# Tuning an antibody against Rpo5

The surface this antibody covers is a short helix and the loop that follows it, where small hydrophobic side chains sit beside glutamate, arginine and lysine. It belongs to Rpo5, a subunit of DNA-directed RNA polymerase from Methanopyrus kandleri.

Target sequence: MAERLDPDVVLNHVLVPKHEVIDDEEEIEKILEELGVEKDDLPRIHTNDPVVVALSEKLGKRIKPGSLVKIVRDSPTAGKTVVYRVVTNPPE

Starting antibody Fv: VH: EVQLVESGGGLVQPGGSLRLSCAASGFSIKDDWMNWVRQAPGKGLEWVSWITPILNLAYYADSVKGRFTISRDNAKNSLSLQMNSLRDEDTAVYYCARDPLSSSYYGMDVWGQGTTVTVSS VL: DIQMTQSPSSVSASVGDRVTITCRASQGISDYLAWYQQKPGKAPKFLIYAASTLESGVPSRFSGSGSGTDFTLTISSLQPEDFATYYCLQLLTNPYTFGGGTKVEIK

All structures and binding effects here are computed, not measured. The prefixes H: and L: mark the binder's heavy and light chains, unprefixed residues belong to the target, and numbering is sequential along each chain. Each mutant is built on the best design so far, called the template, and compared with it.

At the start, the antibody's CDR-H2 loop meets Glu57 on the helix, while CDR-H3, H:Trp33 and the light chain gather around Arg62 in the target's loop.

## 1. H:Thr52Phe

What is the verdict on H:Thr52Phe?

Result: Unfavourable; predicted binding goes down. In CDR-H2, threonine rests against Glu57 and hydrogen-bonds to it. Phenylalanine is bulkier and has no hydroxyl, which may explain the decline, but the mutant cannot be placed reliably on the target.

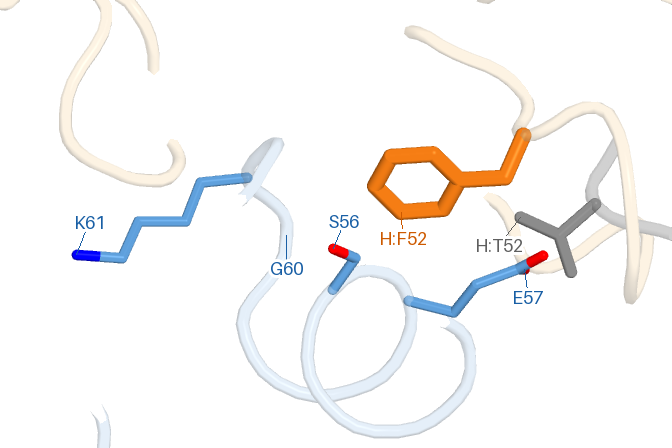
H:Thr52Phe near Glu57 and Gly60, with the old side chain gray, the new one orange and target residues blue. In every panel, a dashed line is a polar contact in that particular model; some don't hold up in repeat predictions, and the text doesn't count them.

## 2. H:Tyr106His

Is H:Tyr106His at least as good as the template?

Result: Yes, it is predicted to match it. This CDR-H3 position stops leaning on Arg62, but new contacts, including a hydrogen bond from H:Ser104 to Thr47, may compensate. A tie leaves the template unchanged.

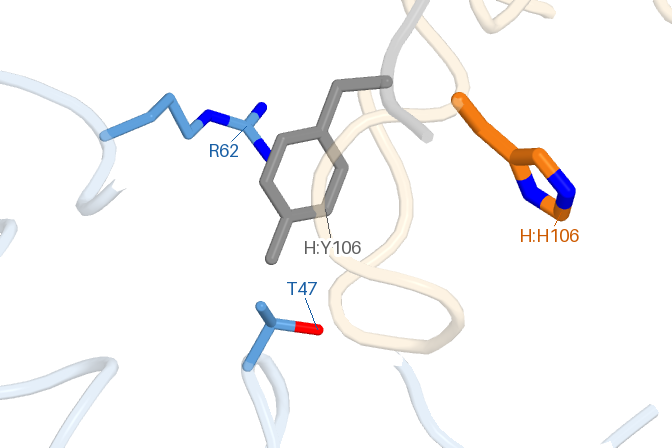
H:Tyr106His with Thr47 and Arg62.

## 3. H:Ser104Gly

How should H:Ser104Gly affect complex formation?

Result: It is predicted to leave it unaffected. The CDR-H3 serine only grazes Asn89, and glycine only grazes Arg62. The binder shifts, trading some contacts with the helix for others with Arg4.

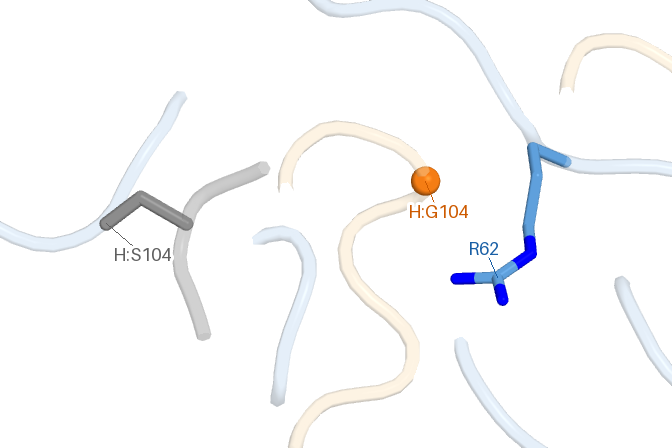
H:Ser104Gly near Arg62, with the old binder overlaid on the new pose.

## 4. L:Tyr96Trp

Should we expect L:Tyr96Trp to improve the binder?

Result: No, expect no meaningful change. The CDR-L3 tyrosine's hydrogen bond to Arg62 disappears, and tryptophan merely brushes Gly60. A new backbone hydrogen bond from H:Ser103 to Arg62 may make up the difference.

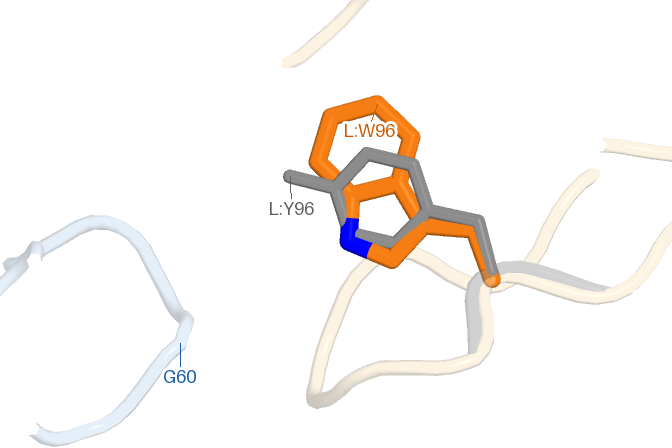
L:Tyr96Trp near Gly60, with the old binder overlaid on the new pose.

## 5. L:Tyr32Phe

Does L:Tyr32Phe cost us anything?

Result: No, it gains predicted binding and becomes the template. The CDR-L1 ring still lies against Arg62 and Lys64, but gives up its Pro65 contact and its hydrogen bonds to the backbone of Ile63 and Lys64. These losses do not explain the gain, though they suggest the hydroxyl is dispensable.

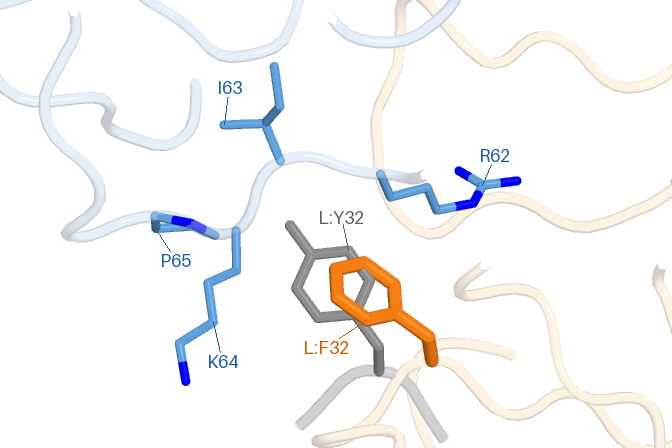
L:Tyr32Phe beside Arg62, Ile63, Lys64 and Pro65.

## 6. H:Leu55Asn, H:Asp99Tyr and L:Leu91Tyr

What is the verdict on combining H:Leu55Asn, H:Asp99Tyr and L:Leu91Tyr?

Result: Unfavourable; computed binding goes down. In the template, H:Leu55 covers Ala54 and Glu57, H:Asp99 forms a salt bridge with Arg62, and the L:Leu91 backbone hydrogen-bonds to that arginine. Lost hydrophobic contact, lost charge or added bulk could each hurt. No dependable pose emerges, and no single edit can be blamed.

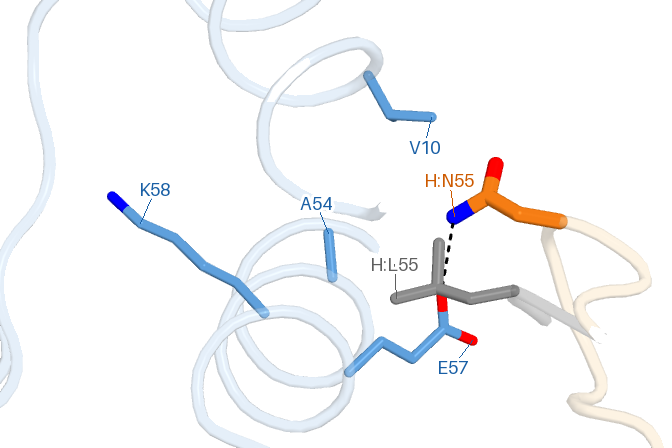
H:Leu55Asn among Val10, Ala54, Glu57 and Lys58.

## 7. L:Asn94Ala

Does L:Asn94Ala clear the bar set by the template?

Result: Yes, it matches it in predicted binding. This CDR-L3 residue hydrogen-bonds to Gly60 backbone to backbone, which alanine can do too. The bond survives even though the binder shifts.

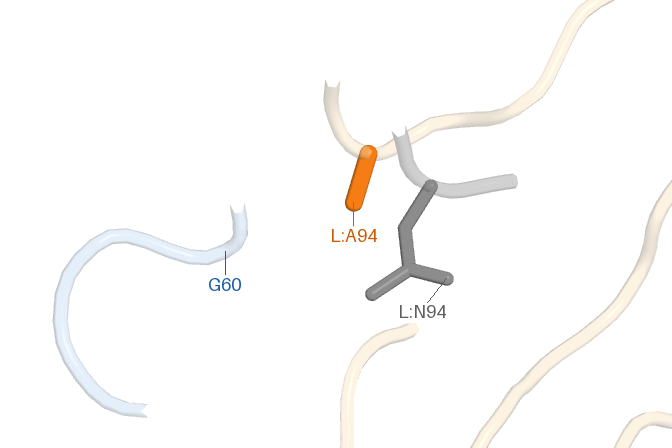
L:Asn94Ala next to Gly60.

## 8. H:Pro53Arg

What should H:Pro53Arg do to complex formation?

Result: Complex formation is predicted to be favoured, and this mutant becomes the template. Proline simply rests on Glu57, whereas arginine makes a backbone hydrogen bond to it. Proline lacks a backbone NH, so supplying one may matter more than adding charge. H:Trp33 also gains a hydrogen bond to Glu57.

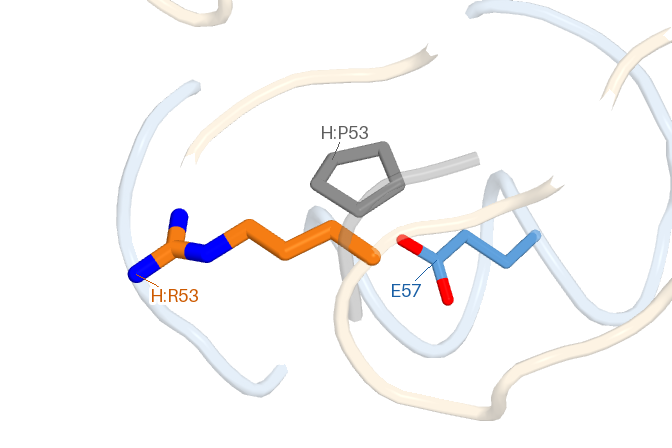
H:Pro53Arg beside Glu57.

## 9. H:Thr52Ile

If we introduce H:Thr52Ile, should the binder improve?

Result: No, expect a decline. Isoleucine still touches Glu57, but its side chain cannot hydrogen-bond, and the backbone bonds from H:Arg53 and H:Ile54 to Glu57 vanish too. Together with the phenylalanine mutant, this suggests that a small hydroxyl side chain holds the glutamate against CDR-H2.

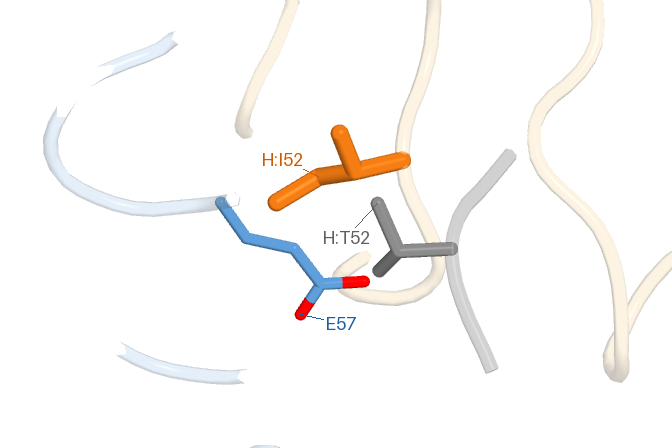
H:Thr52Ile beside Glu57.

## 10. H:Trp33Met

Is there a price for H:Trp33Met?

Result: Yes, predicted binding weakens. The CDR-H1 tryptophan spans Ser56, Glu57 and Arg62 and hydrogen-bonds to Glu57, while methionine hardly reaches Arg62. A slim, flexible side chain probably cannot replace the broad ring and its NH donor.

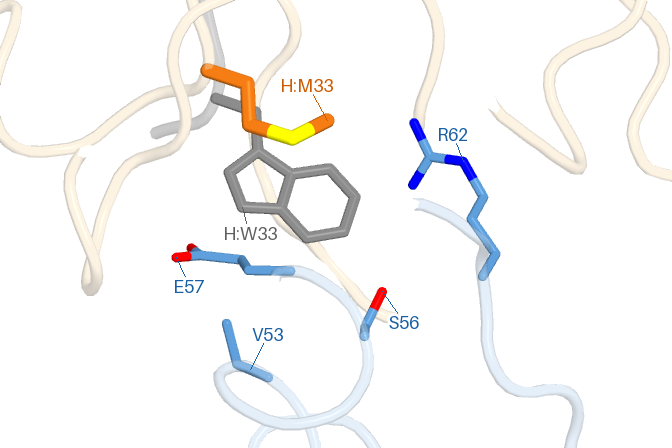
H:Trp33Met with Val53, Ser56, Glu57 and Arg62.

## 11. H:Leu55Val, L:Phe32Tyr and L:Thr93Tyr

How should we judge H:Leu55Val, L:Phe32Tyr and L:Thr93Tyr together?

Result: Unfavourable; modelled binding goes down. H:Leu55 contacts Leu11, Ala54, Glu57 and Lys58, but the shorter valine meets Arg4 instead. L:Tyr32 regains its bond to the Ile63 backbone, while L:Tyr93 stays on Lys61 without threonine's bond to Gly60. The binder shifts, and H:Thr52 and H:Ile54 lose their hydrogen bonds to Glu57. That may outweigh a new salt bridge from H:Arg53 to Glu57, though the edits' shares are unclear.

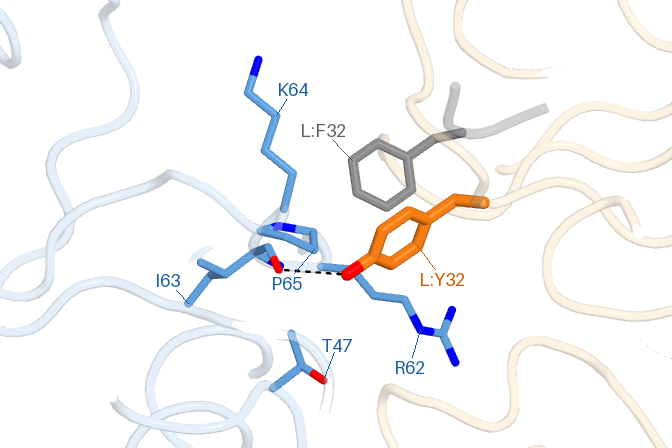
L:Phe32Tyr with Arg62, Ile63, Lys64 and Pro65.

## 12. H:Leu57Arg

Does H:Leu57Arg measure up to the template?

Result: Yes, it is expected to match it. The CDR-H2 leucine only skims the helix, whereas arginine forms a salt bridge with Asp8 and hydrogen-bonds to the Lys58 backbone. However, H:Leu55 loses Leu11 and Ala54, possibly cancelling the benefit.

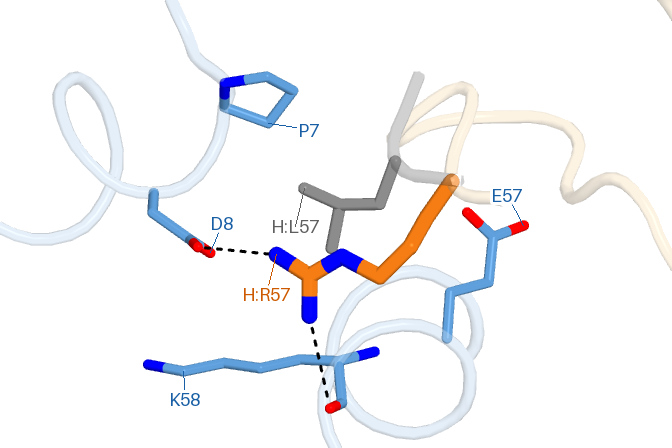
H:Leu57Arg with Pro7, Asp8, Glu57 and Lys58.

## 13. H:Arg53Ile, L:Phe32Tyr and L:Thr93Ser

What do H:Arg53Ile, L:Phe32Tyr and L:Thr93Ser mean for complex formation?

Result: They are predicted to leave it unaffected. H:Ile53 keeps the backbone bond to Glu57, so that bond does not require arginine. L:Tyr32 hydrogen-bonds to the Ile63 backbone, and L:Ser93 keeps the Lys61 contact but loses the bond to Gly60. The tie could hide opposing effects.

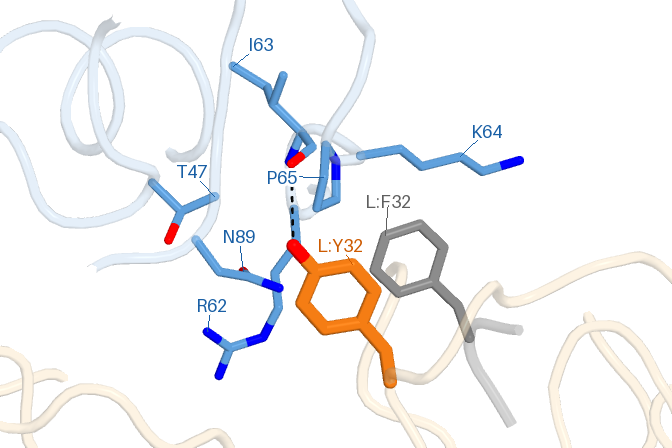
L:Phe32Tyr with Arg62, Ile63, Pro65 and Asn89.

## 14. H:Arg53Ala, H:Asn56Gly and H:Leu101Val

Should H:Arg53Ala, H:Asn56Gly and H:Leu101Val improve the binder?

Result: Yes, improvement is expected, and all three enter the template. H:Ala53 retains the backbone bond to Glu57, H:Gly56 stays at the fringe, and H:Val101 in CDR-H3 sits on Val53 as leucine does. L:Ser30 gains a contact with Lys64. Smaller side chains may let the loops settle, but the contacts offer little explanation and no edit can be credited alone.

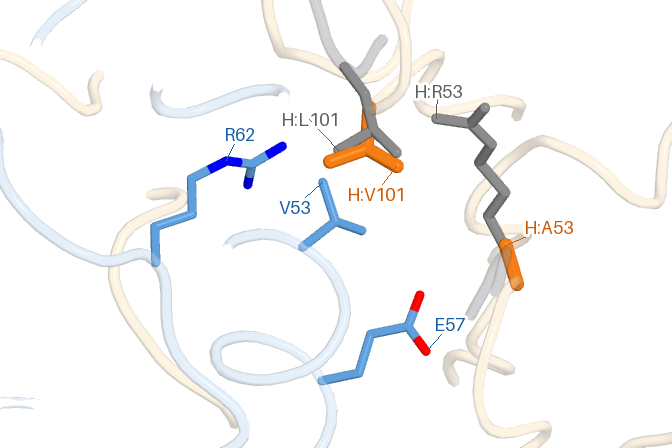
H:Leu101Val and H:Arg53Ala with Val53, Glu57 and Arg62.

## 15. H:Ser102Gly

Do we give anything up with H:Ser102Gly?

Result: No cost; predicted binding holds. Serine and glycine both make only glancing contact with Asn48. Elsewhere in CDR-H3, H:Tyr106 leaves Arg62 while the H:Ser104 backbone picks it up, perhaps an even trade.

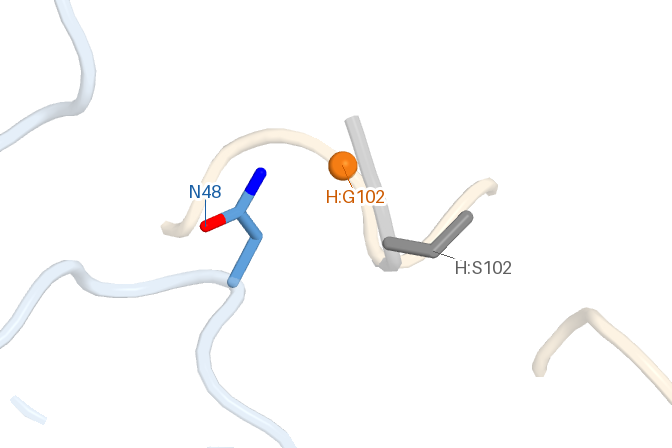
H:Ser102Gly near Asn48, with the old binder overlaid on the new pose.

## 16. L:Thr93Ser

What verdict does L:Thr93Ser get?

Result: Neutral; predicted binding is flat. Both residues rest against Lys61, so threonine's extra methyl group appears to add little in CDR-L3.

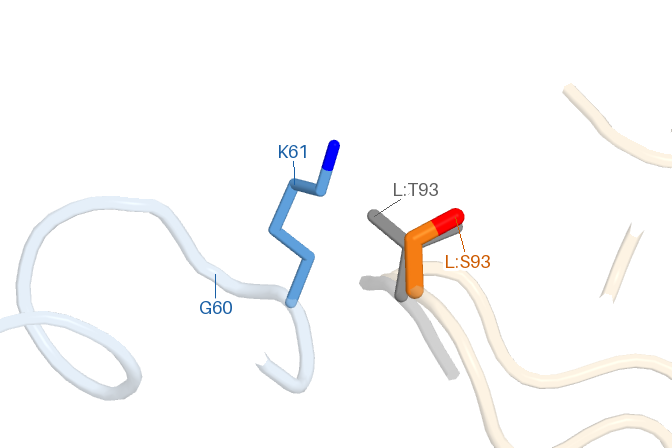
L:Thr93Ser beside Gly60 and Lys61.

## The final design

The best design is mutant 14, which differs from the start by L:Tyr32Phe, H:Pro53Ala (by way of arginine), H:Asn56Gly and H:Leu101Val. Its predicted binding is far better than the starting antibody's, with moderate confidence in the modelled interface.

Final sequence: VH: EVQLVESGGGLVQPGGSLRLSCAASGFSIKDDWMNWVRQAPGKGLEWVSWITAILGLAYYADSVKGRFTISRDNAKNSLSLQMNSLRDEDTAVYYCARDPVSSSYYGMDVWGQGTTVTVSS VL: DIQMTQSPSSVSASVGDRVTITCRASQGISDFLAWYQQKPGKAPKFLIYAASTLESGVPSRFSGSGSGTDFTLTISSLQPEDFATYYCLQLLTNPYTFGGGTKVEIK

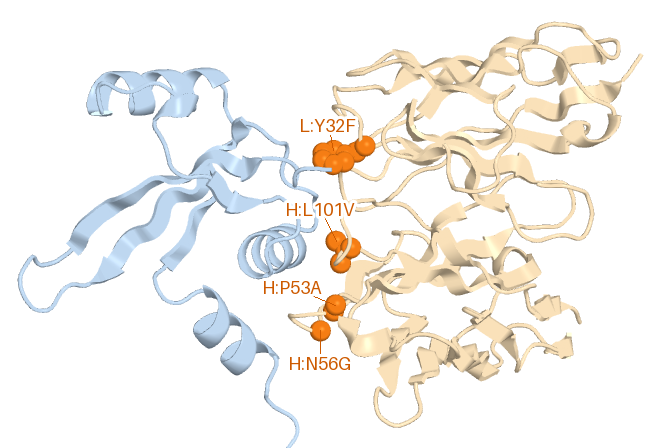
The final complex, with the target pale blue, the binder pale orange and side chains that differ from the start as orange spheres.

## What Rpo5 wants from a binder

The predictions favour a binder that holds both Glu57 and Arg62. Around Glu57, they favour hydrogen-bond donors: the small hydroxyl side chain of H:Thr52, the broad indole of H:Trp33, and the CDR-H2 backbone, with a residue other than proline at H:53. Aliphatic side chains at H:54, H:55 and H:101 cover the hydrophobic patch around Val53 and Ala54.

Around Arg62, the favoured design supplies a negative charge from H:Asp99, never tested alone, and an aromatic ring at L:32, preferably phenylalanine. CDR-L3 holds Gly60 and Arg62 largely through its backbone. It tolerates several side-chain changes, as does the tip of CDR-H3.

The predictions argue against larger hydrophobic residues at H:52 and against giving up the ring at H:33. Replacing H:Leu55 also looks risky, though that evidence comes only from combined edits. A new salt bridge appears to offer little when the existing contacts with the helix loosen in exchange.